# A minibinder against carbonic anhydrase: helix face and C-terminal loop

A phenylalanine stood out from the C-terminal loop of carbonic anhydrase, and the starting design gathered side chains from several strands around it. That design, an 85-residue minibinder, also reached a nearby helical face and a short strand. All structures and binding verdicts here came from computation, not experiment.

Target: MTVVSTINGHPEPIAVSQLLENNRLWAKAQVEAKPEFFQLLAQGQQPDILWIGCSDSRVPPTEILQLGPGDAFVHRNIANVVVPSDLSFLSVLQYAVEVLMVRHIVVCGHYSCGGVLAAMSSKRFGLIDNWLQQVKDVYQQHIDVISALPTESERSDIMCELNTLNSLAKVTSTSIVRTAWERGQPLTVHGWCYRLSDGCIRDLGLIVDSQEGLDIKLAKTFANKKHPVP

Starting binder: MNEEIRKIVLEMYEFARENGLAFLAFSLDYDGDKAYVFLFYDPDSDEFYTVYVATFDEDGELTLYRYPDGDEDDDDFYFFFFKRR

This is the structural model for those sequences.
């Protein structure tokens, strides 16, 4: 239980030494609840999920999923972007898929994402603009769909979802995921979007568990299909 | 063309909202053409998604496809994109 005081609407600075005491109390409580908790945890980790999400401090994955230590492998960056040549991301992905054998990868974006809003604006923010180019490319790709919605809130919400979908597509396109499917490893990739204002996750409904991706079937579908809606 | 897509997107968005359905819309480049994909699903069930694909020909004429369209050969579209049974 923590009491937070504010001055002029700003929380008091964190006493860093208090964080260490908070940790000691937390560890003691874990042992009191389950004496072998840390002994078992130290033997290794067997998470079933890799979380790929935003660095936003308001979106802590294990807390919002009611998970504990050892339950999720986690990668976070600004705007939950996946860059196929990003060795930091690829290393996390390889370990999760090939060593930990997770069965689920969750790409979870969030509404009101500062990086997404920045990418939708014409403002320049400095060095981060280079990272956000990935998000700006998604925005331009879908501009016709996004701009059709009547409010800024609706446009930003669908853009957050589309950015998440793009990252999901990039995960499924990696050699790591494709090779796992080729060897028959059960692996499902999910797209989620977290809403800051109510704390709820929306499942975007885009679930991929095989190598036959949308682009291959759409190409074949456009070549061979046939019955337009009147 | 841009105006026609805006109308379709808004109509589909409003339909989803009125019926409690999830709605996602995006564009794809396919073989030099641009396609717009619109998805509806009930987030509280395991039902298959309904997907619309809009294309425009060289004269700007809209063609709208719906999946599934009742043809059993079209079931493969769901497996590629939305494997939620």
């Amino acid at each position: 239980m923590t009491v937070v005081s504010t001055i002029n609407g700003h929380p008091e600075p964190i006493a860093v030494s208090q964080l260490l005491e908070n940790n000691r109390l937390w560890a003691k409580a874990q042992v009191e609840a389950k004496p072998e908790f840390f002994q078992l945890l130290a033997q290794g980790q067997q998470p079933d999920i890799l979380w790929i999400g935003c660095s936003d401090s308001r979106v802590p994955p294990t807390e919002i999923l009611q998970l504990g230590p050892g339950d999720a492998f986690v990668h976070r960056n600004i705007a939950n972007v996946v860059v196929p040549s990003d060795l930091s991301f690829l290393s996390v992905l390889q370990y999760a898929v090939e060593v930990l054998m997770v069965r689920h990868i969750v790409v979870c974006g969030h509404y009101s994402c500062g990086g997404v809003l920045a990418a939708m604006s014409s403002k320049r923010f400095g060095l981060i603009d280079n990272w956000l180019q990935q998000v700006k490319d998604v925005y331009q790709q879908h501009i016709d769909v996004i701009s059709a919605l009547p409010t800024e809130s609706e446009r930003s919400d669908i853009m957050c979802e589309l950015n998440t979908l793009n990252s999901l597509a990039k995960v499924t396109s990696t050699s790591i995921v494709r090779t796992a499917w080729e060897r028959g490893q059960p692996l499902t990739v999910h797209g989620w979007c977290y809403r800051l204002s109510d704390g709820c996750i929306r499942d975007l409904g885009l679930i991929v568990d095989s190598q036959e991706g949308l682009d291959i079937k759409l190409a074949k579908t456009f070549a061979n299909k046939k019955h337009p809606v009147p | 063309m841009n105006e026609e897509i805006r109308k379709i997107v808004l109509e589909m968005y409003e339909f989803a909202r009125e019926n409690g359905l999830a709605f996602l819309a995006f564009s794809l480049d396919y073989d030099g053409d641009k396609a717009y994909v619109f998805l509806f699903y009930d987030p509280d069930s395991d039902e298959f998604y309904t997907v619309y694909v809009a294309t425009f020909d060289e004269d700007g004429e809209l063609t709208l496809y719906r999946y599934p369209d009742g043809d059993e050969d079209d079931d493969d579209f769901y497996f590629f994109f939305f494997k939620r049974r």

Residues numbered up to 85 belong to the binder, and those above 140 to the target, whose loop phenylalanine is Phe222. A script chose the mutations, and each mutant was made from and compared with the template, the best design at that point.

## The helical face and the binder's edges

Tyr36Val changed a residue on the binder's second strand that hydrogen-bonded to Asp144 and lay against both it and Val145. The mutant was predicted to bind less strongly than the template. No reliable pose emerged. Valine is short and has no hydroxyl, so it probably could not replace either the reach or the hydrogen bond.

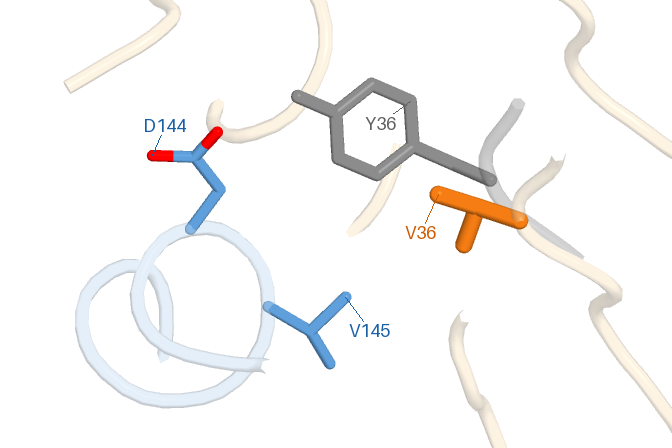
Tyr36Val beside Asp144 and Val145, with the old side chain gray, the new one orange and target residues blue. Only one of the repeated predictions is pictured each time, with dashes for its possible hydrogen bonds; some don't hold up in repeat predictions, and the text doesn't count them.

Arg6Ile and Leu64Phe came together. Arg6, on the first helix, rested on Ala148, while Leu64, on the fourth strand, made a backbone hydrogen bond with Val229. The predicted effect was weaker binding. The complex could not be modelled with confidence, and neither mutation could be blamed individually.

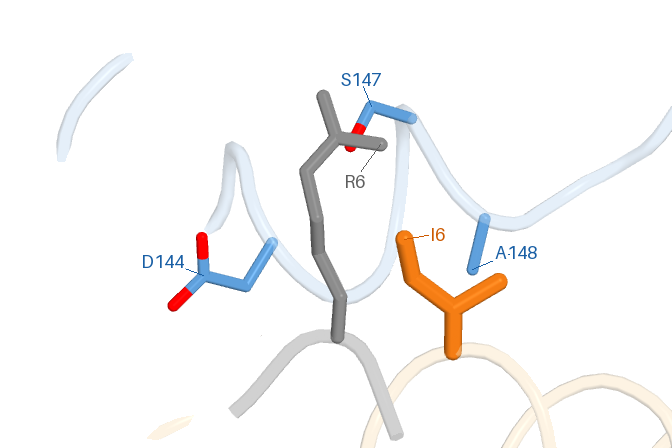
Arg6Ile near Asp144, Ser147 and Ala148.

Lys83Leu replaced a residue of the binder's C-terminal loop that had no lasting target contact. The modelled complex seemed just as tightly bound. Leucine grazed Ile207 and Leu214, but the pose shifted and Phe81 left Leu206, so one small hydrophobic contact may have offset another.

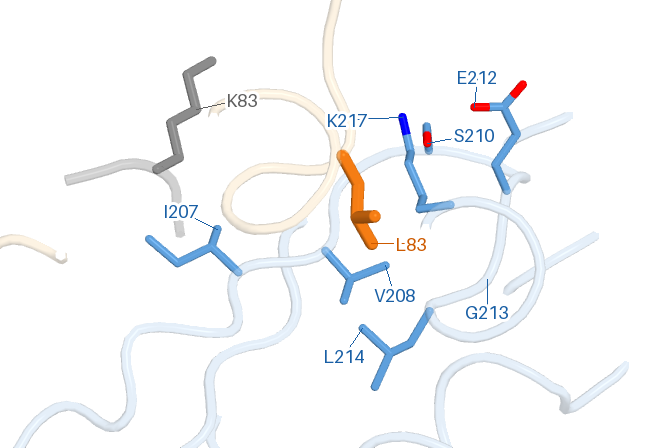
Lys83Leu near Ile207, Leu214 and Lys217, with the old binder laid onto the new pose.

Phe23Tyr added a hydroxyl to a first-strand residue that only brushed Glu161. The predicted outcome was a wash. Tyr23 made a backbone hydrogen bond to Arg202, while packing was lost between Leu10 and Pro150, Tyr36 and Val145, and Tyr49 and Gly205. These changes may have cancelled out.

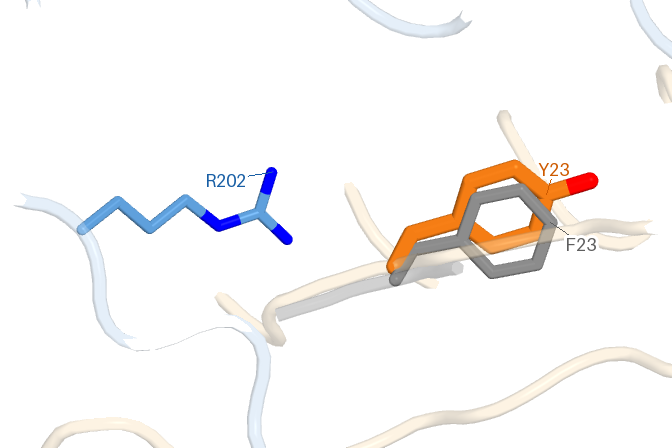
Phe23Tyr next to Arg202.

Phe23Glu put an acid in place of the same ring beside Glu161. This variant appeared, by prediction, to bind less strongly than the template, and its placement was uncertain. Since tyrosine had been tolerated, the likely cause was loss of the ring, repulsion from Glu161, or both.

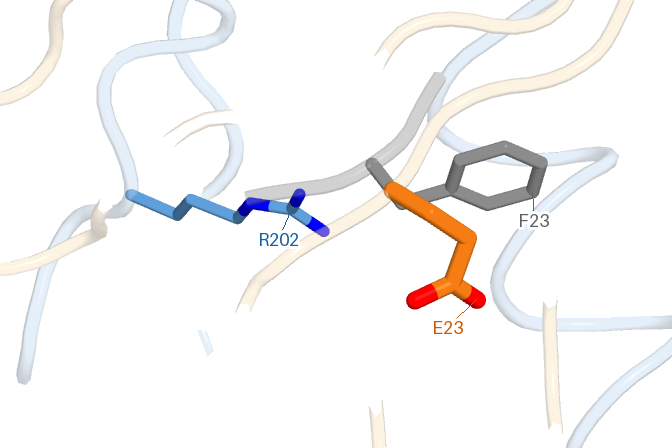
Phe23Glu next to Arg202.

Tyr36Lys, Val53Tyr and Asp73Trp were combined. Tyr36 held Asp144 and Val145, Val53 on the third strand lay against Phe222, and the loop residue Asp73 had no steady partner. Binding was expected to weaken. The model settled on no dependable pose. Losing Tyr36 had been costly before, but a bulky ring beside Phe222 could also have contributed.

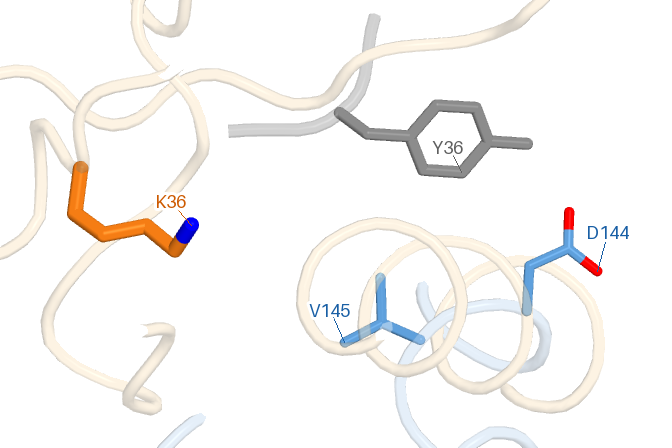
Tyr36Lys beside Asp144 and Val145, with the variant laid onto the earlier design's pose.

Asn2Lys altered the start of the first helix, where asparagine made no persistent contact. The modelled complex seemed more tightly bound, and this mutant became the template. Lys2 lightly touched Asp144, suggesting a favorable attraction between charges. The pose also shifted: Tyr13 took over Pro150 from Leu10, Arg17 lost its salt bridge to Glu154, and Tyr36 stopped packing against Asp144. The gain belonged to this mutation, though so faint a contact did not fully explain it.

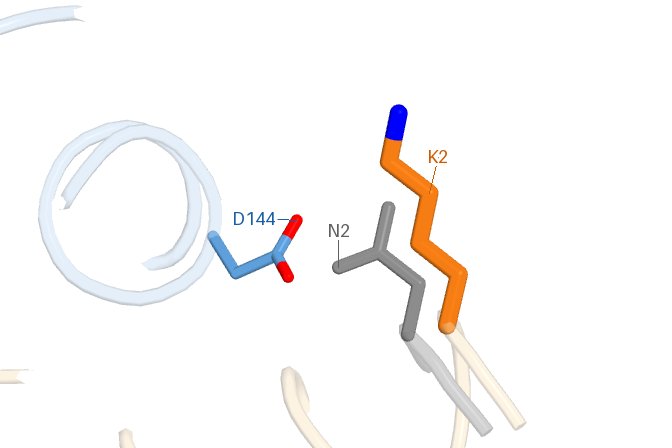
Asn2Lys near Asp144.

## The binder's sheet and C-terminal loop

Phe23Leu, Ala25Arg and Tyr65Phe were tested together. Phe23 skimmed Glu161, Ala25 sat lightly among Val145, Ile158 and Leu162, and Tyr65 on the fourth strand packed against Lys225 and Pro228. The predicted outcome was a large loss. No trustworthy pose remained. A long, charged arginine in the hydrophobic recess around position 25 was a plausible cause, although it was never tested alone.

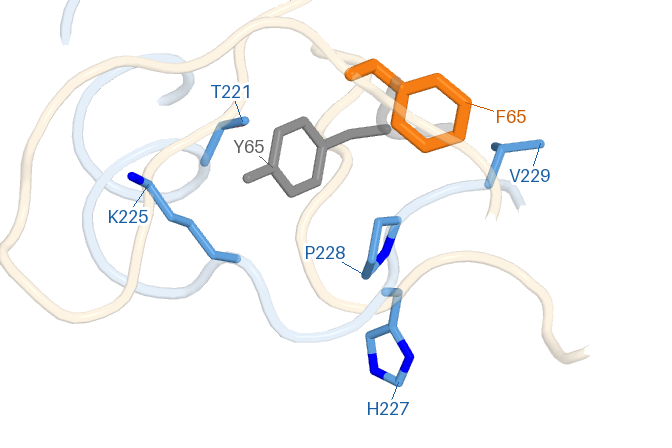
Tyr65Phe near Thr221, Lys225 and Pro228, with the variant laid onto the earlier design's pose.

Arg84Gln removed a charge from the binder's tail, where arginine lay against Asp209. The mutant was computed to bind about as strongly as the template. Glutamine found no regular partner and Tyr30 lost contact with Ala219, which suggested that both contacts were dispensable.

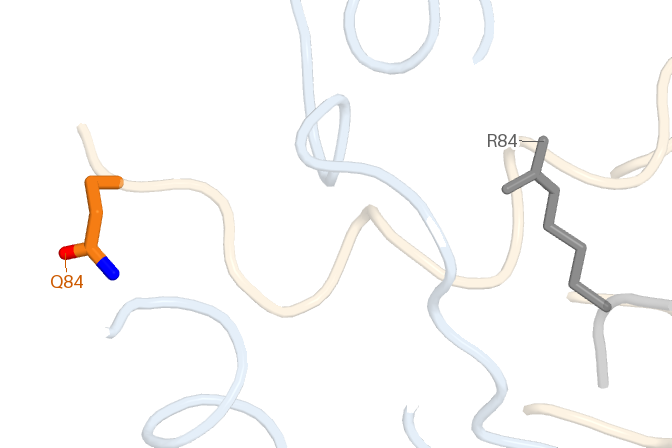
Arg84Gln, with the old binder laid onto the new pose and no target residue close enough to draw.

Ile5Phe, Phe79Tyr and Phe82Leu changed both ends of the binder. Ile5 in the first helix packed against Asp144; in the C-terminal loop, Phe79 had no stable contact and Phe82 shared a backbone hydrogen bond with Gly205. The predicted effect was much weaker binding. The binder could not be placed reliably. Crowding at Asp144 or a disturbed loop were possible causes, but the mutant did not distinguish them.

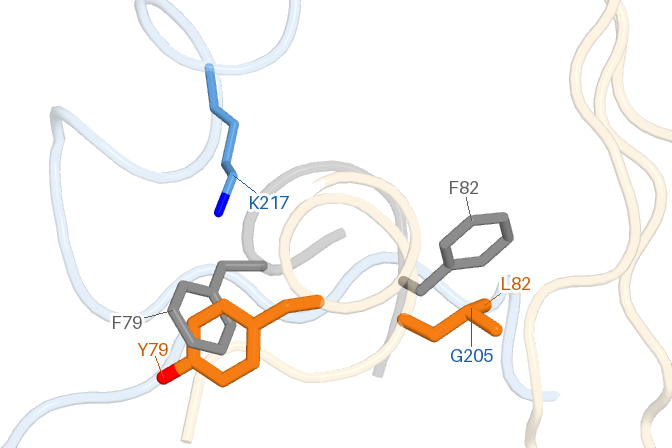
Phe82Leu and Phe79Tyr near Gly205 and Lys217.

Leu10Tyr, Tyr41Phe and Lys83Arg formed the next mutant. Leu10 on the first helix grazed Ala148 and Pro150, Tyr41 on the second strand hydrogen-bonded to the backbone of Asp203, and Lys83 brushed Ile207. The modelled complex seemed more loosely bound. Tyr10 packed against Pro150 and Arg83 kept the faint Ile207 contact, but Phe41 merely skimmed Arg202. The missing hydroxyl, and with it the bond to Asp203, was the most apparent suspect.

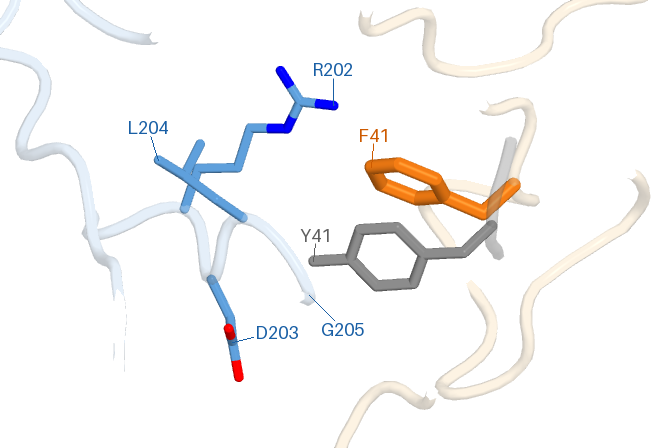
Tyr41Phe beside Arg202, Asp203, Leu204 and Gly205.

Phe26Met and Phe80Tyr replaced a first-strand ring lying on Leu162 and Leu165 and a loop ring lying on Gly213, Leu214 and Lys217. The predicted outcome was a gain, and both mutations were carried forward. Met26 lightly touched His142, Val145, Leu162 and Leu165, while Tyr80 moved onto Glu212. In the shifted pose, Leu24 met Leu165, Tyr36 regained its packing on Asp144, and Phe81 lay against Leu206. Ser27 lost a hydrogen bond to His142, and Leu64 and Tyr65 released Val229 and Pro228. Flexible methionine may have let the sheet settle better, but the credit could not be divided.

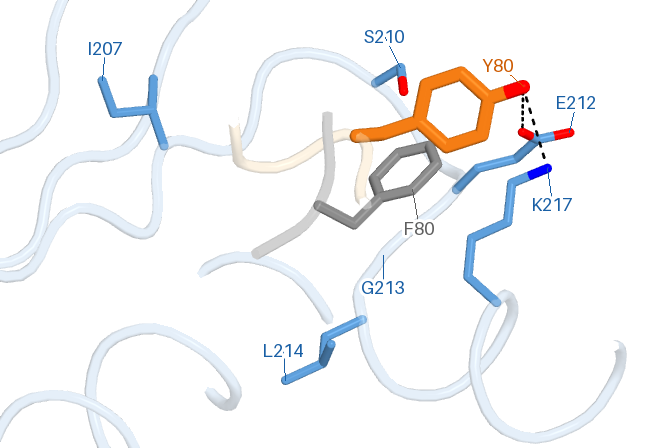
Phe80Tyr near Glu212, Gly213, Leu214 and Lys217.

Met26Ser, Tyr41Glu and Tyr80His affected the methionine's light helix contacts, the hydrogen bond to Asp203 and the packing on Glu212. This variant was predicted to bind less strongly than the template. Ser26 no longer reached Leu165, Glu41 had no steady partner, and His80 only grazed Ile207 and Asp209. As the pose moved, Phe23 bonded to Arg202 and Phe82 met Leu218, but Ser27 lost Gln141 and Phe81 lost Leu206. A charged glutamate cannot donate a hydrogen bond to a backbone carbonyl, which may account for part of the loss.

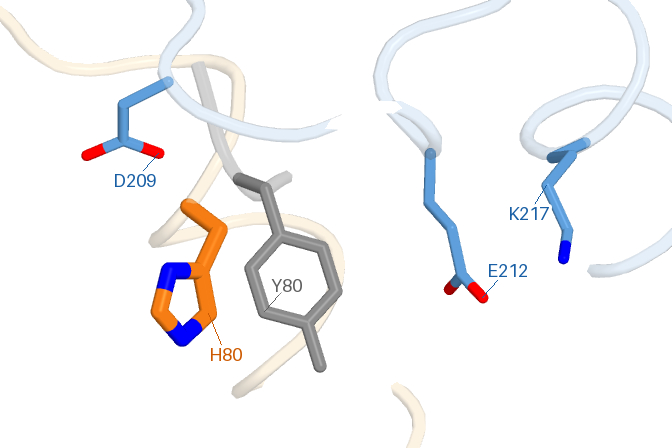
Tyr80His near Asp209, Glu212 and Lys217.

## The hydrophobic patches and the Asp203 edge

Leu28Phe and Phe77Met were paired. Leu28 on the first strand had no consistent contact in this template, whereas the loop residue Phe77 packed against Leu218. The computed effect was weaker binding. Phe28 took over Leu218 and Met77 made no lasting contact. Thr63, Leu64 and Tyr65 engaged Pro228 or Val229, while Leu24 left Leu165. Covering Leu218 from the sheet and gripping the target's tail apparently did not repay what was lost.

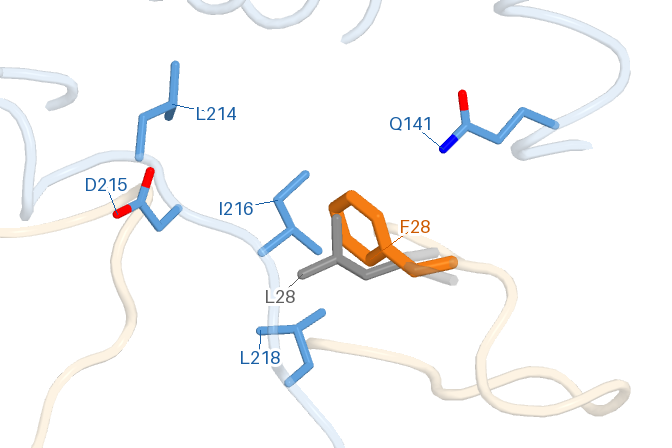
Leu28Phe near Gln141, Ile216 and Leu218.

Ala25Pro, Tyr41Arg and Lys83Phe came together. Ala25 rested on Val145, Tyr41 bonded to the Asp203 backbone, and Lys83 had no steady contact. The modelled complex seemed more tightly bound, so all three entered the template. With a shift in pose, Pro25 packed against both Val145 and Ile158, Arg41 kept the Asp203 bond and lay against Gly205, and Phe83 brushed Ile207. Proline plausibly filled the recess better, and arginine, like tyrosine, can donate a hydrogen bond at long reach. No mutant isolated any of these contributions.

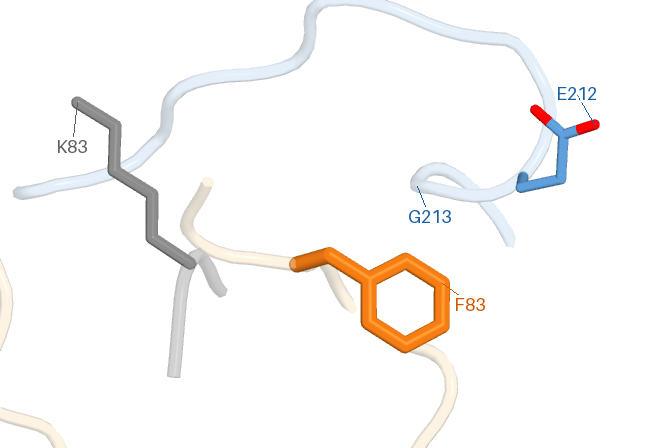
Lys83Phe near Glu212 and Gly213, with the old binder laid onto the new pose.

Asp31Lys and Asp46Gly removed two loop acids, neither in regular contact with the target. The predicted outcome was a wash. Lys31 remained unengaged, while Gly46 skimmed Asp203, Leu204 and Gly205. The pose shifted, Val9 reached Leu149, and Arg41 traded its Gly205 packing for Leu204 and a salt bridge with Glu161. The new contacts evidently brought no net benefit.

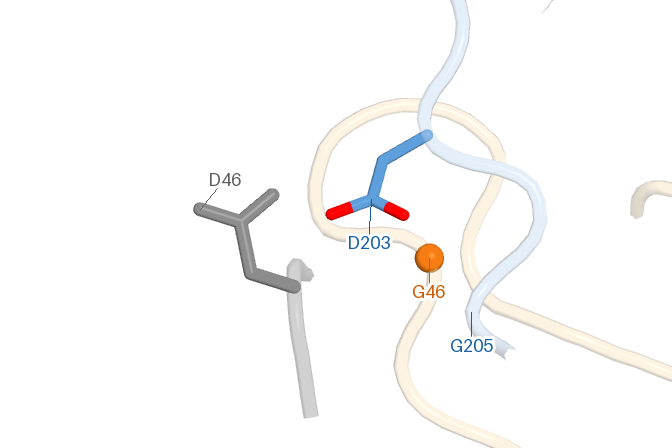
Asp46Gly near Asp203 and Gly205, with the old binder laid onto the new pose.

Asp46Gly was then made alone, again replacing an aspartate with no steady partner. It was computed to bind about as strongly as the template. Gly46 grazed the same stretch, and Arg41 again turned to Glu161 and Leu204, this time giving up the Asp203 bond as well as Gly205. Phe48 met Gly205 and Phe79 left Leu218. The salt bridge may have compensated for the lost bond, and the similar outcome suggested that Asp31Lys had mattered little.

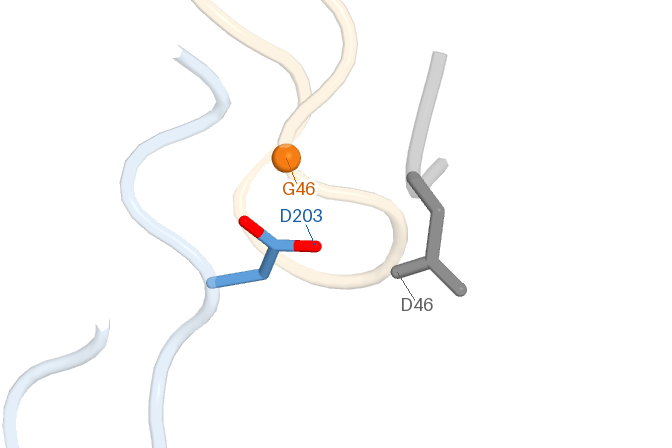
Asp46Gly near Asp203, with the old binder laid onto the new pose.

Val9Phe enlarged a first-helix residue nestled against Val145 and Ala148. The predicted effect was much weaker binding. Phe9 packed against Ala148 and Leu149 but left Val145, and the pose shifted. Met1 reached Asp144 and Val145 and Lys34 formed a salt bridge with Asp144, while Leu24 lost Ile158. The ring was probably too large for the close fit between the helices.

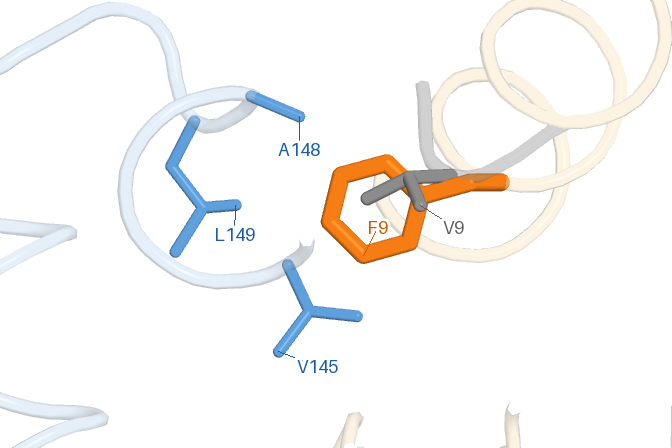
Val9Phe against Val145, Ala148 and Leu149.

## The interface as a whole

The best design carried Asn2Lys, Ala25Pro, Phe26Met, Tyr41Arg, Phe80Tyr and Lys83Phe. It was predicted to bind far better than the starting design, with a confidently modelled interface.

Final binder: MKEEIRKIVLEMYEFARENGLAFLPMSLDYDGDKAYVFLFRDPDSDEFYTVYVATFDEDGELTLYRYPDGDEDDDDFYFYFFFRR

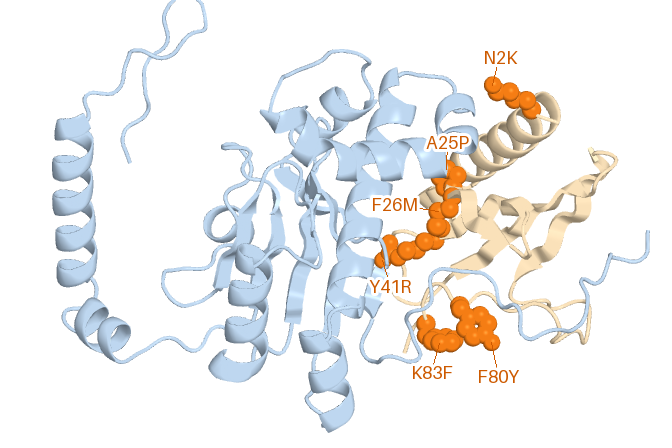
The final complex, with the target pale blue, the binder pale orange and the side chains that differ from the start as orange spheres.

The predictions favored a close fit to the target's helical face: a compact hydrophobe at binder position 9 against Val145 and Ala148, and Tyr36 bonding to Asp144 and covering Val145, with Lys2 nearby. The best model also had Tyr13 bonding to Glu154, nonpolar Leu24 and Pro25 over Ile158 and its neighbors, Met26 against His142, and the Ser27 backbone bonding to Gln141 and His142.

At the Asp203 edge, the favored designs had a long hydrogen-bond donor at position 41, either tyrosine or arginine. Along the target's C-terminal stretch, hydrophobic and aromatic side chains covered Leu206, Ile216 and Leu218, notably Phe77, Phe79 and Phe81. Phe222 and the tail beyond it had dropped out of the main contacts.

The clearest things to avoid, by prediction, were phenylalanine at position 9, valine at 36 and glutamate at 23. Arginine at 25 and phenylalanine or glutamate at 41 were also suspect, though they appeared only in combined mutants. The substitutions tried at 31, 46 and 84 made little predicted difference.